# Shaping a minibinder against an antitoxin domain

The surface this binder covers is a patch of helices and loops, with hydrophobic side chains set among polar and charged ones. It belongs to an antitoxin Xre/MbcA/ParS-like toxin-binding domain-containing protein from Gammaproteobacteria.

Target sequence: MGMLHEKLGLPKGHYYLHVAVLAGLPASLVSDLASELERSPAQIAEWITVSPGSAVMSIQAGEVFCRLIETLDALLELHEGDLGGTLRWLTTPNVVLSNEAPVELLVTEFGTRAVRQAIRAIEYGLPV

Starting minibinder, 63 residues: QSLELPENASEEQRKEFERVKRLAGLEFQPQGVEGSDEERHLAFLEIFEKKARENGLEPKLVA

Predicted starting complex, target first:
């Protein structure tokens, strides 16, 4: 598990994460992530499309939240902890993703797979 | 074409070279370059070479 996954106290392992998402992840995790990223909670909420005022995330928002954490952890590792570079990559339209910002693709599983593939290409030295 | 270090490069220099390659990829990938796959590859190598030299390495362009 990555650094943000651990810091936010998310359960280790896909089955237990699945159980946690079904139960409803605490909405306070949005504020916790925002603090770690030095960003506003409103920006994080916009990325995962969470409804304001709810104590827990919907299943859909919780899934996007977990995909965001996994993506951020991979990017932080590649950027060697450079938070600014990580967030810039995440929010900058990317030619290999049809000029969409990677964060916007996380709303679907297939979009997230495309983002993960783009990251893996960089990890293996094949970014084209 | 590719970039390579001299044959006598140290293990530390080779680790740094791989690190710089990843950083170059992070910079290159979102921007893209209009053109063929070969043109895009050469554009990536230009960024990679520049970063390698900025980090004290002596990369060599190899056909």
């Amino acid at each position: 598990m990555g650094m943000l996954h651990e810091k936010l106290g998310l359960p280790k392992g896909h089955y237990y994460l699945h159980v946690a998402v079904l139960a409803g992840l605490p909405a306070s995790l949005v504020s916790d992530l925002a603090s770690e990223l030095e960003r506003s909670p409103a920006q994080i909420a916009e990325w995962i499309t969470v409804s304001p005022g709810s104590a827990v995330m919907s299943i859909q928002a919780g899934e996007v939240f977990c995909r965001l954490i996994e993506t951020l952890d991979a990017l932080l590792e590649l950027h060697e902890g450079d938070l600014g570079g990580t967030l810039r990559w995440l929010t900058t339209p990317n030619v290999v993703l049809s000029n969409e910002a990677p964060v916007e693709l996380l709303v679907t599983e297939f979009g997230t797979r495309a983002v993960r593939q783009a990251i893996r290409a960089i990890e293996y030295g094949l970014p084209v | 074409q590719s970039l390579e270090l001299p044959e006598n490069a140290s293990e530390e220099q080779r680790k740094e070279f791989e690190r710089v390659k990843r950083l170059a990829g992070l910079e290159f990938q979102p921007q893209g370059v209009e053109g063929s796959d070969e043109e895009r590859h050469l554009a990536f190598l230009e960024i990679f070479e520049k970063k390698a030299r900025e980090n004290g390495l002596e990369p060599k362009l190899v056909a």

All structures and binding effects here are computed, and only experiments could confirm them. Each variant is made from the parent, the best design so far, and compared with it. Residues mentioned with numbers above 70 belong to the target, and the rest to the binder.

## Histidine in place of Gln29, asparagine in place of His41

Problem: Gln29, in the binder's first helix, hydrogen-bonds to Asn94 and the Ala118 backbone while lying against Val96, Ala118, Ile122 and Pro127. His41, in the second helix, grazes Val128. What happens with histidine at 29 and asparagine at 41?

Solution: The variant is expected to be a much weaker binder, and it has no reliable modelled placement. Losing glutamine's hydrogen bonds may matter, but the two mutations cannot be separated.

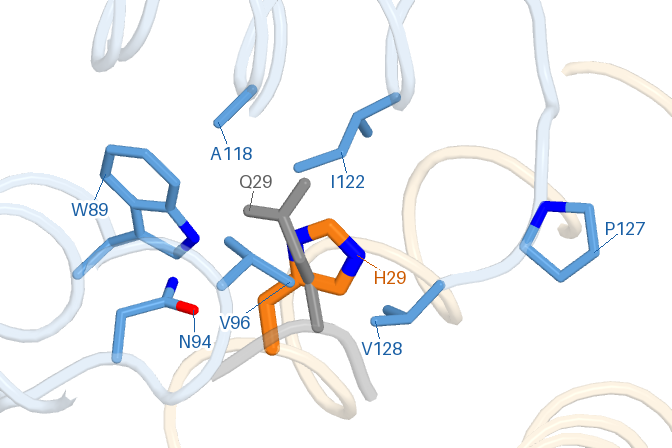
Histidine in place of Gln29 near target Asn94, Ala118 and Ile122, with the old side chain gray, the new one orange and target residues blue. The close-ups each come from a single predicted structure, whose polar contacts are dashed; a bond that most other predictions lack is treated as absent in the text.

## Serine in place of Gln29

Problem: Serine is polar too, but shorter. How does it fare in glutamine's position between Asn94 and Ala118?

Solution: The predicted effect is strongly negative, again with no convincing bound arrangement. Serine probably cannot reach glutamine's partners or fill the space between them.

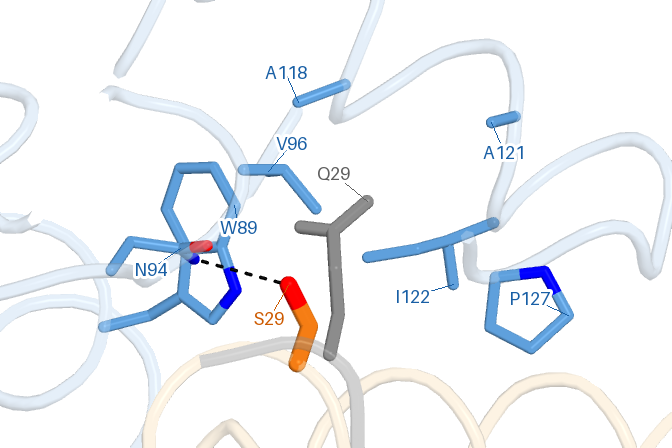
Serine in place of Gln29, with target Asn94, Val96 and Ala118.

## Valine in place of Pro30

Problem: Pro30, late in the first helix, rests on Asn94 and shares a backbone hydrogen bond with Val95. What does valine do here?

Solution: The mutation is computed to be highly favorable, and this variant becomes the parent. Val30 lies against Arg88, Trp89 and Thr92. Lys21 gains a hydrogen bond to the Gly125 backbone, Gln29 gains one to Trp89, and Arg22 reaches Ile122. Meanwhile Phe28 leaves Pro127, and Gln29 gives up Val96 and its bond to Ala118. Removing proline's backbone constraint may let the helix settle differently.

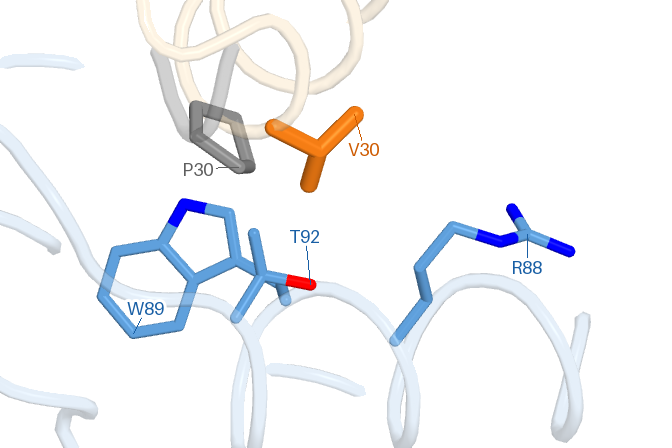
Valine in place of Pro30 beside target Arg88, Trp89 and Thr92, with the old binder laid onto the new pose.

## Leucine in place of both Phe28 and Val30

Problem: In the first helix, Phe28 touches Val128, while Val30 meets Arg88, Trp89 and Thr92. How does leucine at both positions compare?

Solution: The pair is predicted to be very harmful. Leu30 keeps valine's partners, and Leu28 shifts to Pro127. Lys21 and Arg40 lose hydrogen bonds to the target backbone, although Gln29 gains one. Altered side-chain shapes may disturb the wider fit, but neither mutation can be blamed alone.

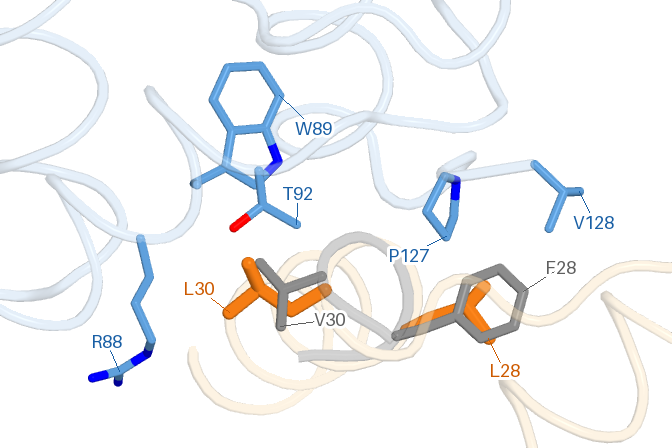
Leucine in place of Phe28 and Val30, with target Arg88, Trp89, Pro127 and Val128.

## Asparagine in place of Lys21

Problem: Lys21 extends from the first helix to lie on Gly125 and hydrogen-bond to its backbone. What follows from putting asparagine there?

Solution: A much weaker binder is expected. Asn21 only brushes Gly125. It can donate hydrogen bonds, but is probably too short to make this one.

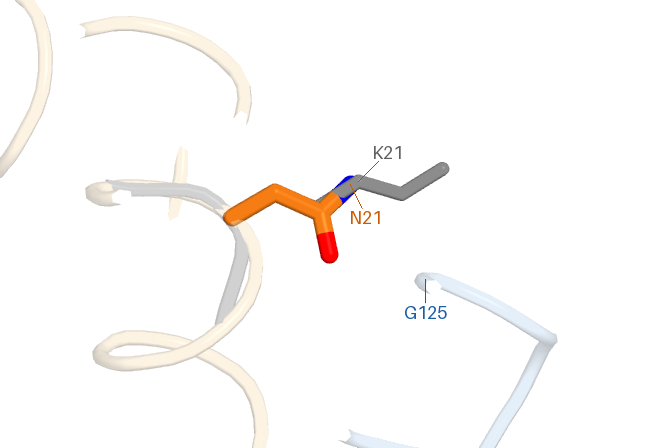
Asparagine in place of Lys21, next to target Gly125.

## Tryptophan in place of Gln29

Problem: In this parent, Gln29 hydrogen-bonds to Trp89, Asn94 and the Val128 backbone, and touches Ile122 and Val128. How does a large aromatic side chain compare?

Solution: Tryptophan is predicted to be helpful and is carried forward. It nestles among Trp89, Asn94, Val96, Leu97, Pro102, Ala118 and Val128, with its backbone bonded to Asn94. Nearby, Leu26 reaches Trp89 and Phe28 regains Pro127, though Lys21 loses its hydrogen bond and Val30 leaves Thr92. The broad ring system likely fills a mostly hydrophobic pocket better than glutamine, serine or histidine can.

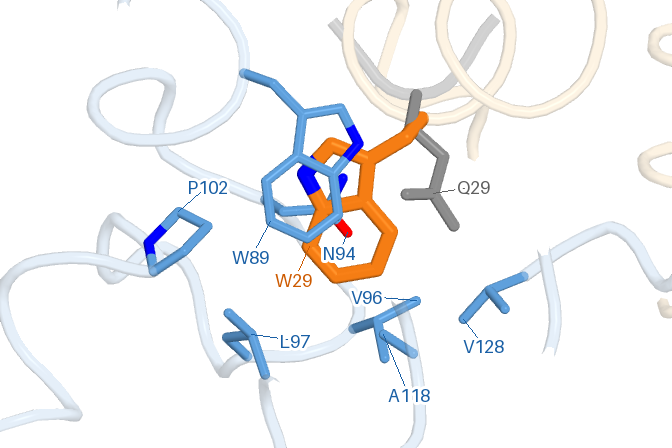
Tryptophan in place of Gln29, among target Trp89, Val96, Leu97, Pro102 and Ala118.

## Phenylalanine in place of Glu18, serine in place of Gly32

Problem: Glu18, in the first helix, has no lasting target contact. Gly32, in the following loop, skims Asn94 and Val95. What do phenylalanine at 18 and serine at 32 do together?

Solution: The predicted effect is positive, and both mutations enter the parent. Phe18 covers Tyr124 and Gly125, while Ser32 rests on Asn94 and hydrogen-bonds to the Val95 backbone. Lys21 recovers its bond to Gly125. Aromatic packing and polar anchoring could both contribute, in unknown shares.

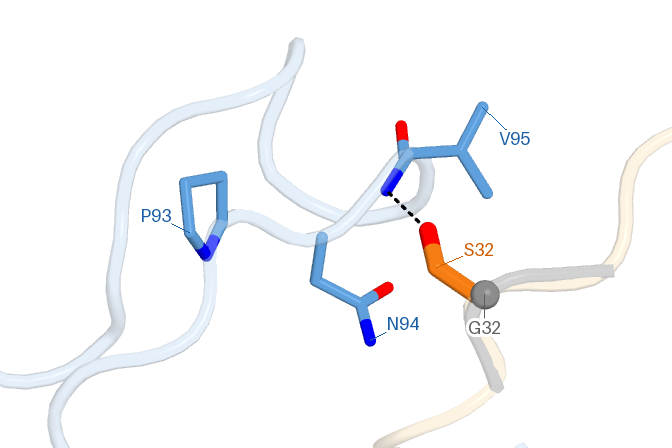
Serine in place of Gly32, beside target Pro93, Asn94 and Val95.

## Glycine in place of Phe18, alanine in place of Arg40

Problem: Phe18 lies on Tyr124 and Gly125, and Arg40, in the second helix, hydrogen-bonds to the Val128 backbone. What comes of trimming them to glycine and alanine?

Solution: The combination is computed to be unfavorable. Neither new residue keeps a steady hold on the target, and Phe28 slips off Pro127. The cost could come from either lost side chain, or from glycine loosening the helix.

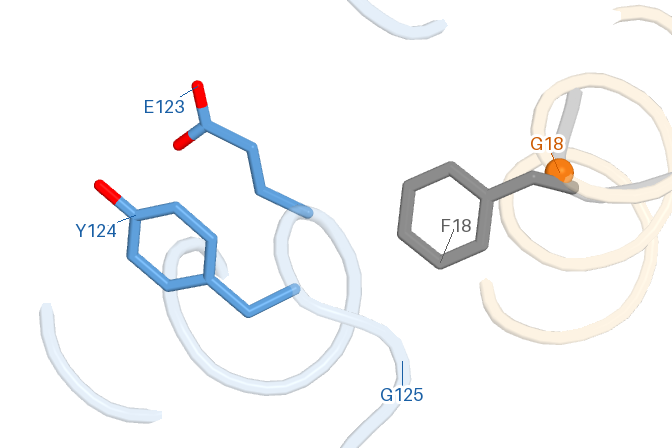
Glycine in place of Phe18, with target Glu123, Tyr124 and Gly125.

## Histidine in place of Leu26

Problem: Leu26, in the first helix, sits among Leu78, His79, Trp89 and Ile122. How does histidine fare in that company?

Solution: It is predicted to be very harmful, leaving the binder without a dependable position on the target. Burying a polar ring in this largely nonpolar patch probably costs hydrogen bonds to water that go unreplaced.

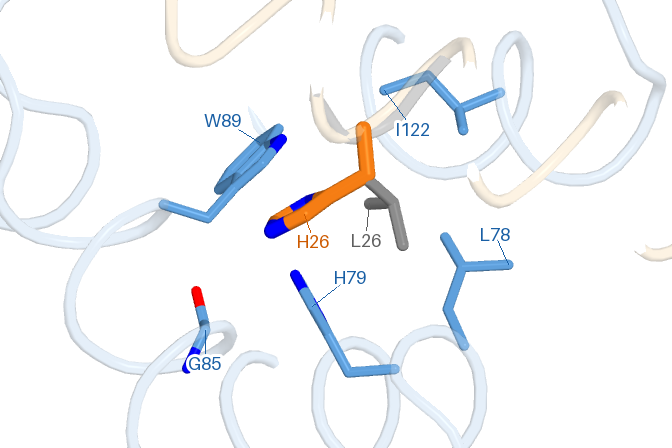
Histidine in place of Leu26, laid onto the parent's pose near target Leu78, His79, Trp89 and Ile122.

## Arginine in place of Val30

Problem: Val30 now contacts Arg88 and Trp89. What does a long, positively charged side chain do here?

Solution: The variant is expected to be a weaker binder. Arg30 scarcely meets Arg88, and neighbors suffer too: Leu26 loses Trp89, Trp29 loses Pro102, and Ser32 comes off Asn94. Repulsion between the arginines may compound the loss of compact packing.

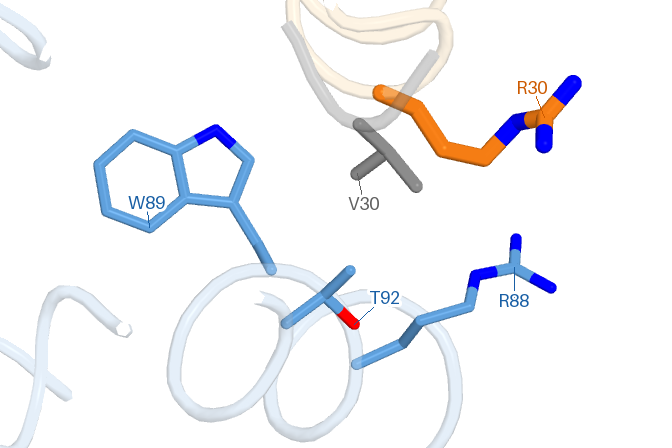
Arginine in place of Val30, near target Arg88, Trp89 and Thr92.

## Alanine in place of Val30

Problem: Alanine is small, nonpolar and comfortable in helices. How does it compare with valine against Arg88 and Trp89?

Solution: The predicted effect is negative. Ala30 makes no sustained contact, and again Leu26 loses Trp89 and Trp29 loses Pro102. Since arginine brings these same losses, valine's nonpolar bulk seems to help seat its neighbors.

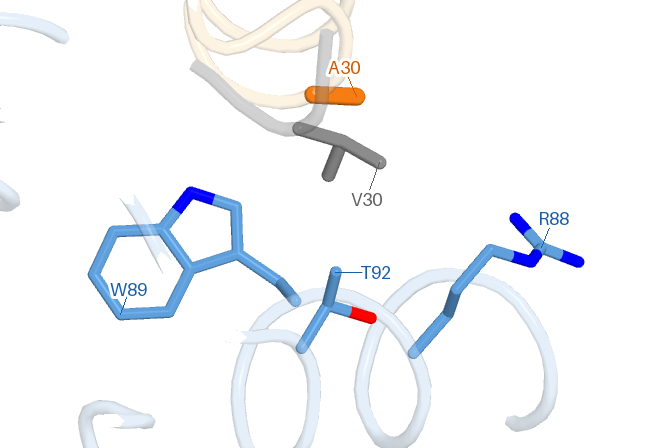
Alanine in place of Val30, near target Arg88, Trp89 and Thr92.

## Glycine in place of Phe28

Problem: Phe28 covers Pro127 and Val128 at the end of the target chain. What happens when glycine removes the side chain?

Solution: The mutation is computed to be highly unfavorable. Gly28 has no stable contact, and Arg40 loses its bond to Val128. The ring probably holds the target's tail in position, and glycine may also destabilize the helix.

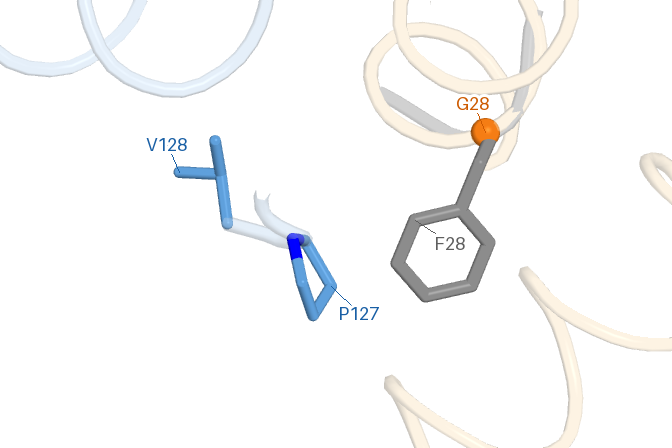
Glycine in place of Phe28, beside target Pro127 and Val128.

## Isoleucine in place of Arg22, arginine in place of Leu23

Problem: In the first helix, Arg22 lies against Leu78 and Glu123, while Leu23 grazes Leu78 and Glu80. What if isoleucine takes position 22 and arginine takes 23?

Solution: A far weaker binder is expected, and no trustworthy complex emerges. Isoleucine may lack arginine's reach, but the new charge at 23 could also be responsible.

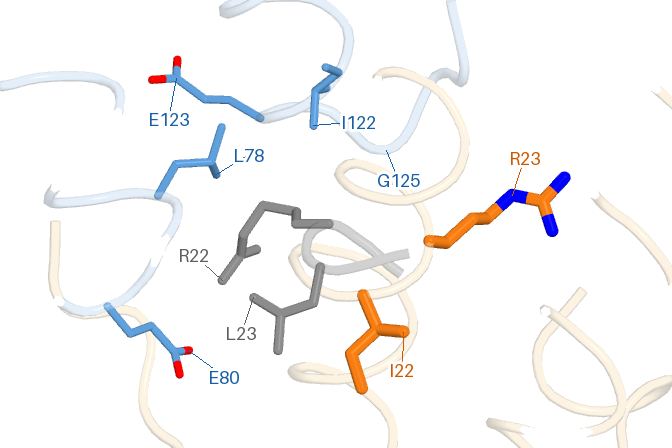
Isoleucine in place of Arg22 and arginine in place of Leu23, laid onto the parent's pose near target Leu78, Glu80 and Glu123.

## Asparagine in place of Glu34

Problem: Glu34, in the binder's loop, leans on Val95. What does the shorter, neutral asparagine do?

Solution: It is predicted to be harmless, with about the same result as the parent, which keeps Glu34. Asn34 still touches Val95, suggesting that this contact needs no negative charge.

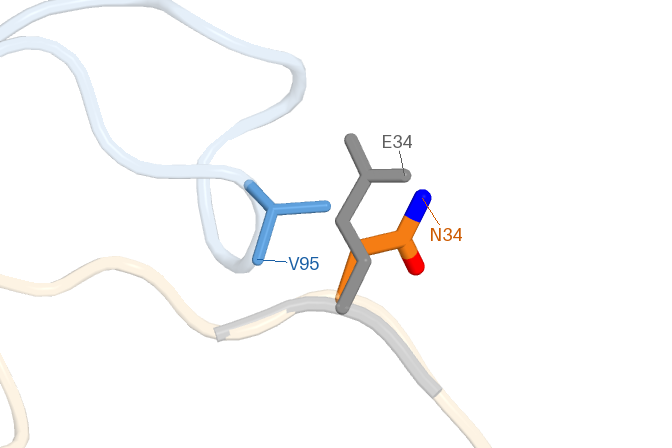
Asparagine in place of Glu34, next to target Val95.

## Tryptophan in place of Leu26, serine in place of Val30

Problem: Leu26 meets Leu78, His79, Trp89 and Ile122, and Val30 meets Arg88 and Trp89. What comes of enlarging the first to tryptophan and shrinking the second to serine?

Solution: The predicted effect is strongly negative, and the binder's placement becomes uncertain. Tryptophan may crowd its site while serine gives up nonpolar packing, though neither effect is isolated.

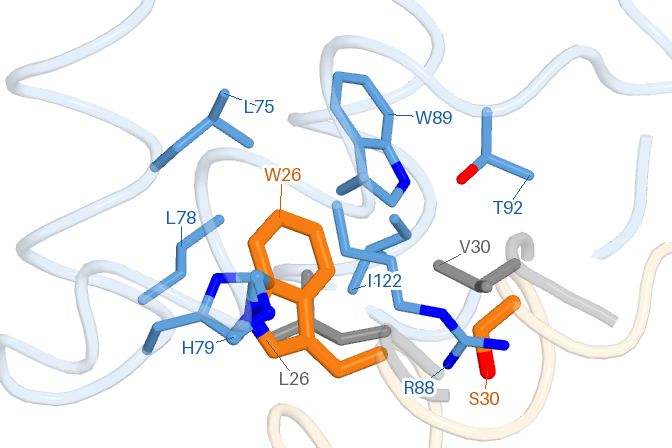
Tryptophan in place of Leu26 and serine in place of Val30, with target Leu78, His79, Arg88, Trp89 and Ile122.

## Isoleucine in place of Phe44

Problem: Phe44 reaches from the second helix to Pro127. How does isoleucine, also hydrophobic, perform?

Solution: The mutation is computed to be unfavorable. Ile44 has no steady target contact, and Phe28 also loses Pro127. Aromatic faces pack well against proline, and the shorter, branched side chain probably cannot supply that surface.

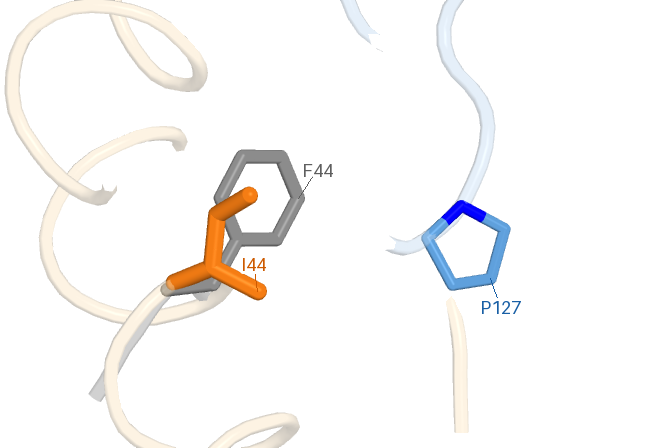
Isoleucine in place of Phe44, near target Pro127.

## Tyrosine in place of Arg22

Problem: Arg22 rests against Leu78 and Glu123. What happens with tyrosine here as the only mutation?

Solution: It is predicted to be very harmful, with no credible docking to inspect. Arginine's flexible stem and positive tip plausibly suit a leucine and a glutamate together, a combination that neither tyrosine nor isoleucine offers.

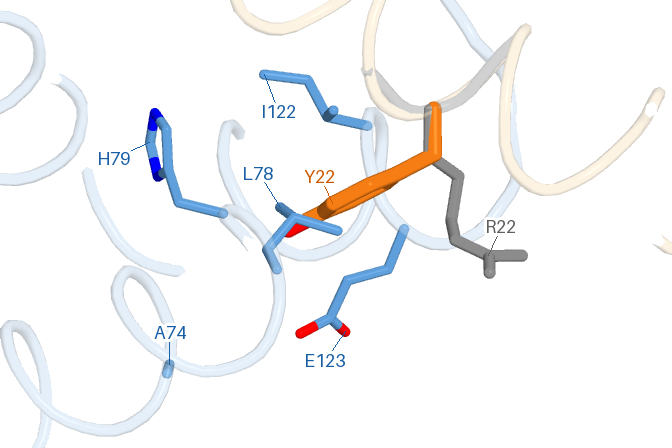
Tyrosine in place of Arg22, laid onto the parent's pose near target Leu78, Ile122 and Glu123.

## What this target wants from a binder

The best design carries phenylalanine in place of Glu18, tryptophan in place of Gln29, valine in place of Pro30 and serine in place of Gly32. It is expected to be a much stronger binder than the start, and its interface is modelled with confidence.

Final sequence: QSLELPENASEEQRKEFFRVKRLAGLEFWVQSVEGSDEERHLAFLEIFEKKARENGLEPKLVA

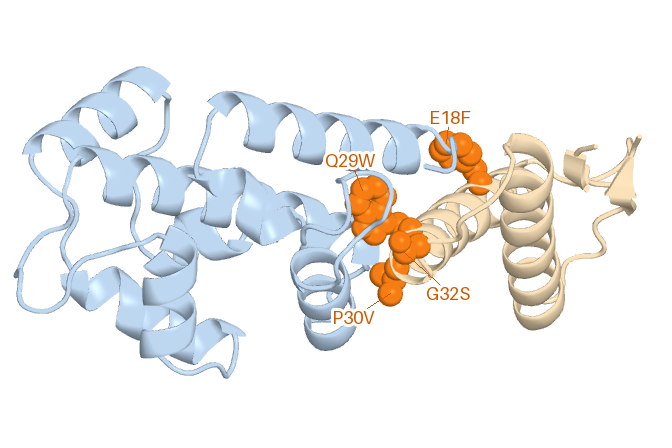
The whole final complex, with the target pale blue, the binder pale orange and side chains that differ from the start as orange spheres.

The predictions favor a hydrophobic face on the first helix, sized position by position: leucine at 26 between Leu78 and Ile122, tryptophan at 29 reaching Leu97 and Pro102, and valine at 30 against Trp89. Phenylalanines at 28 and 44 cover the target's tail.

Around that core, they favor long, positive side chains at 21 and 22, and Phe18 and Ser32 as a pair. Arg19 forms a salt bridge with Glu80, though its contribution is untested, and position 34 tolerates asparagine. The predictions argue against histidine at 26, serine at 29, proline, alanine or arginine at 30, tyrosine at 22, and smaller side chains at 21, 28 or 44.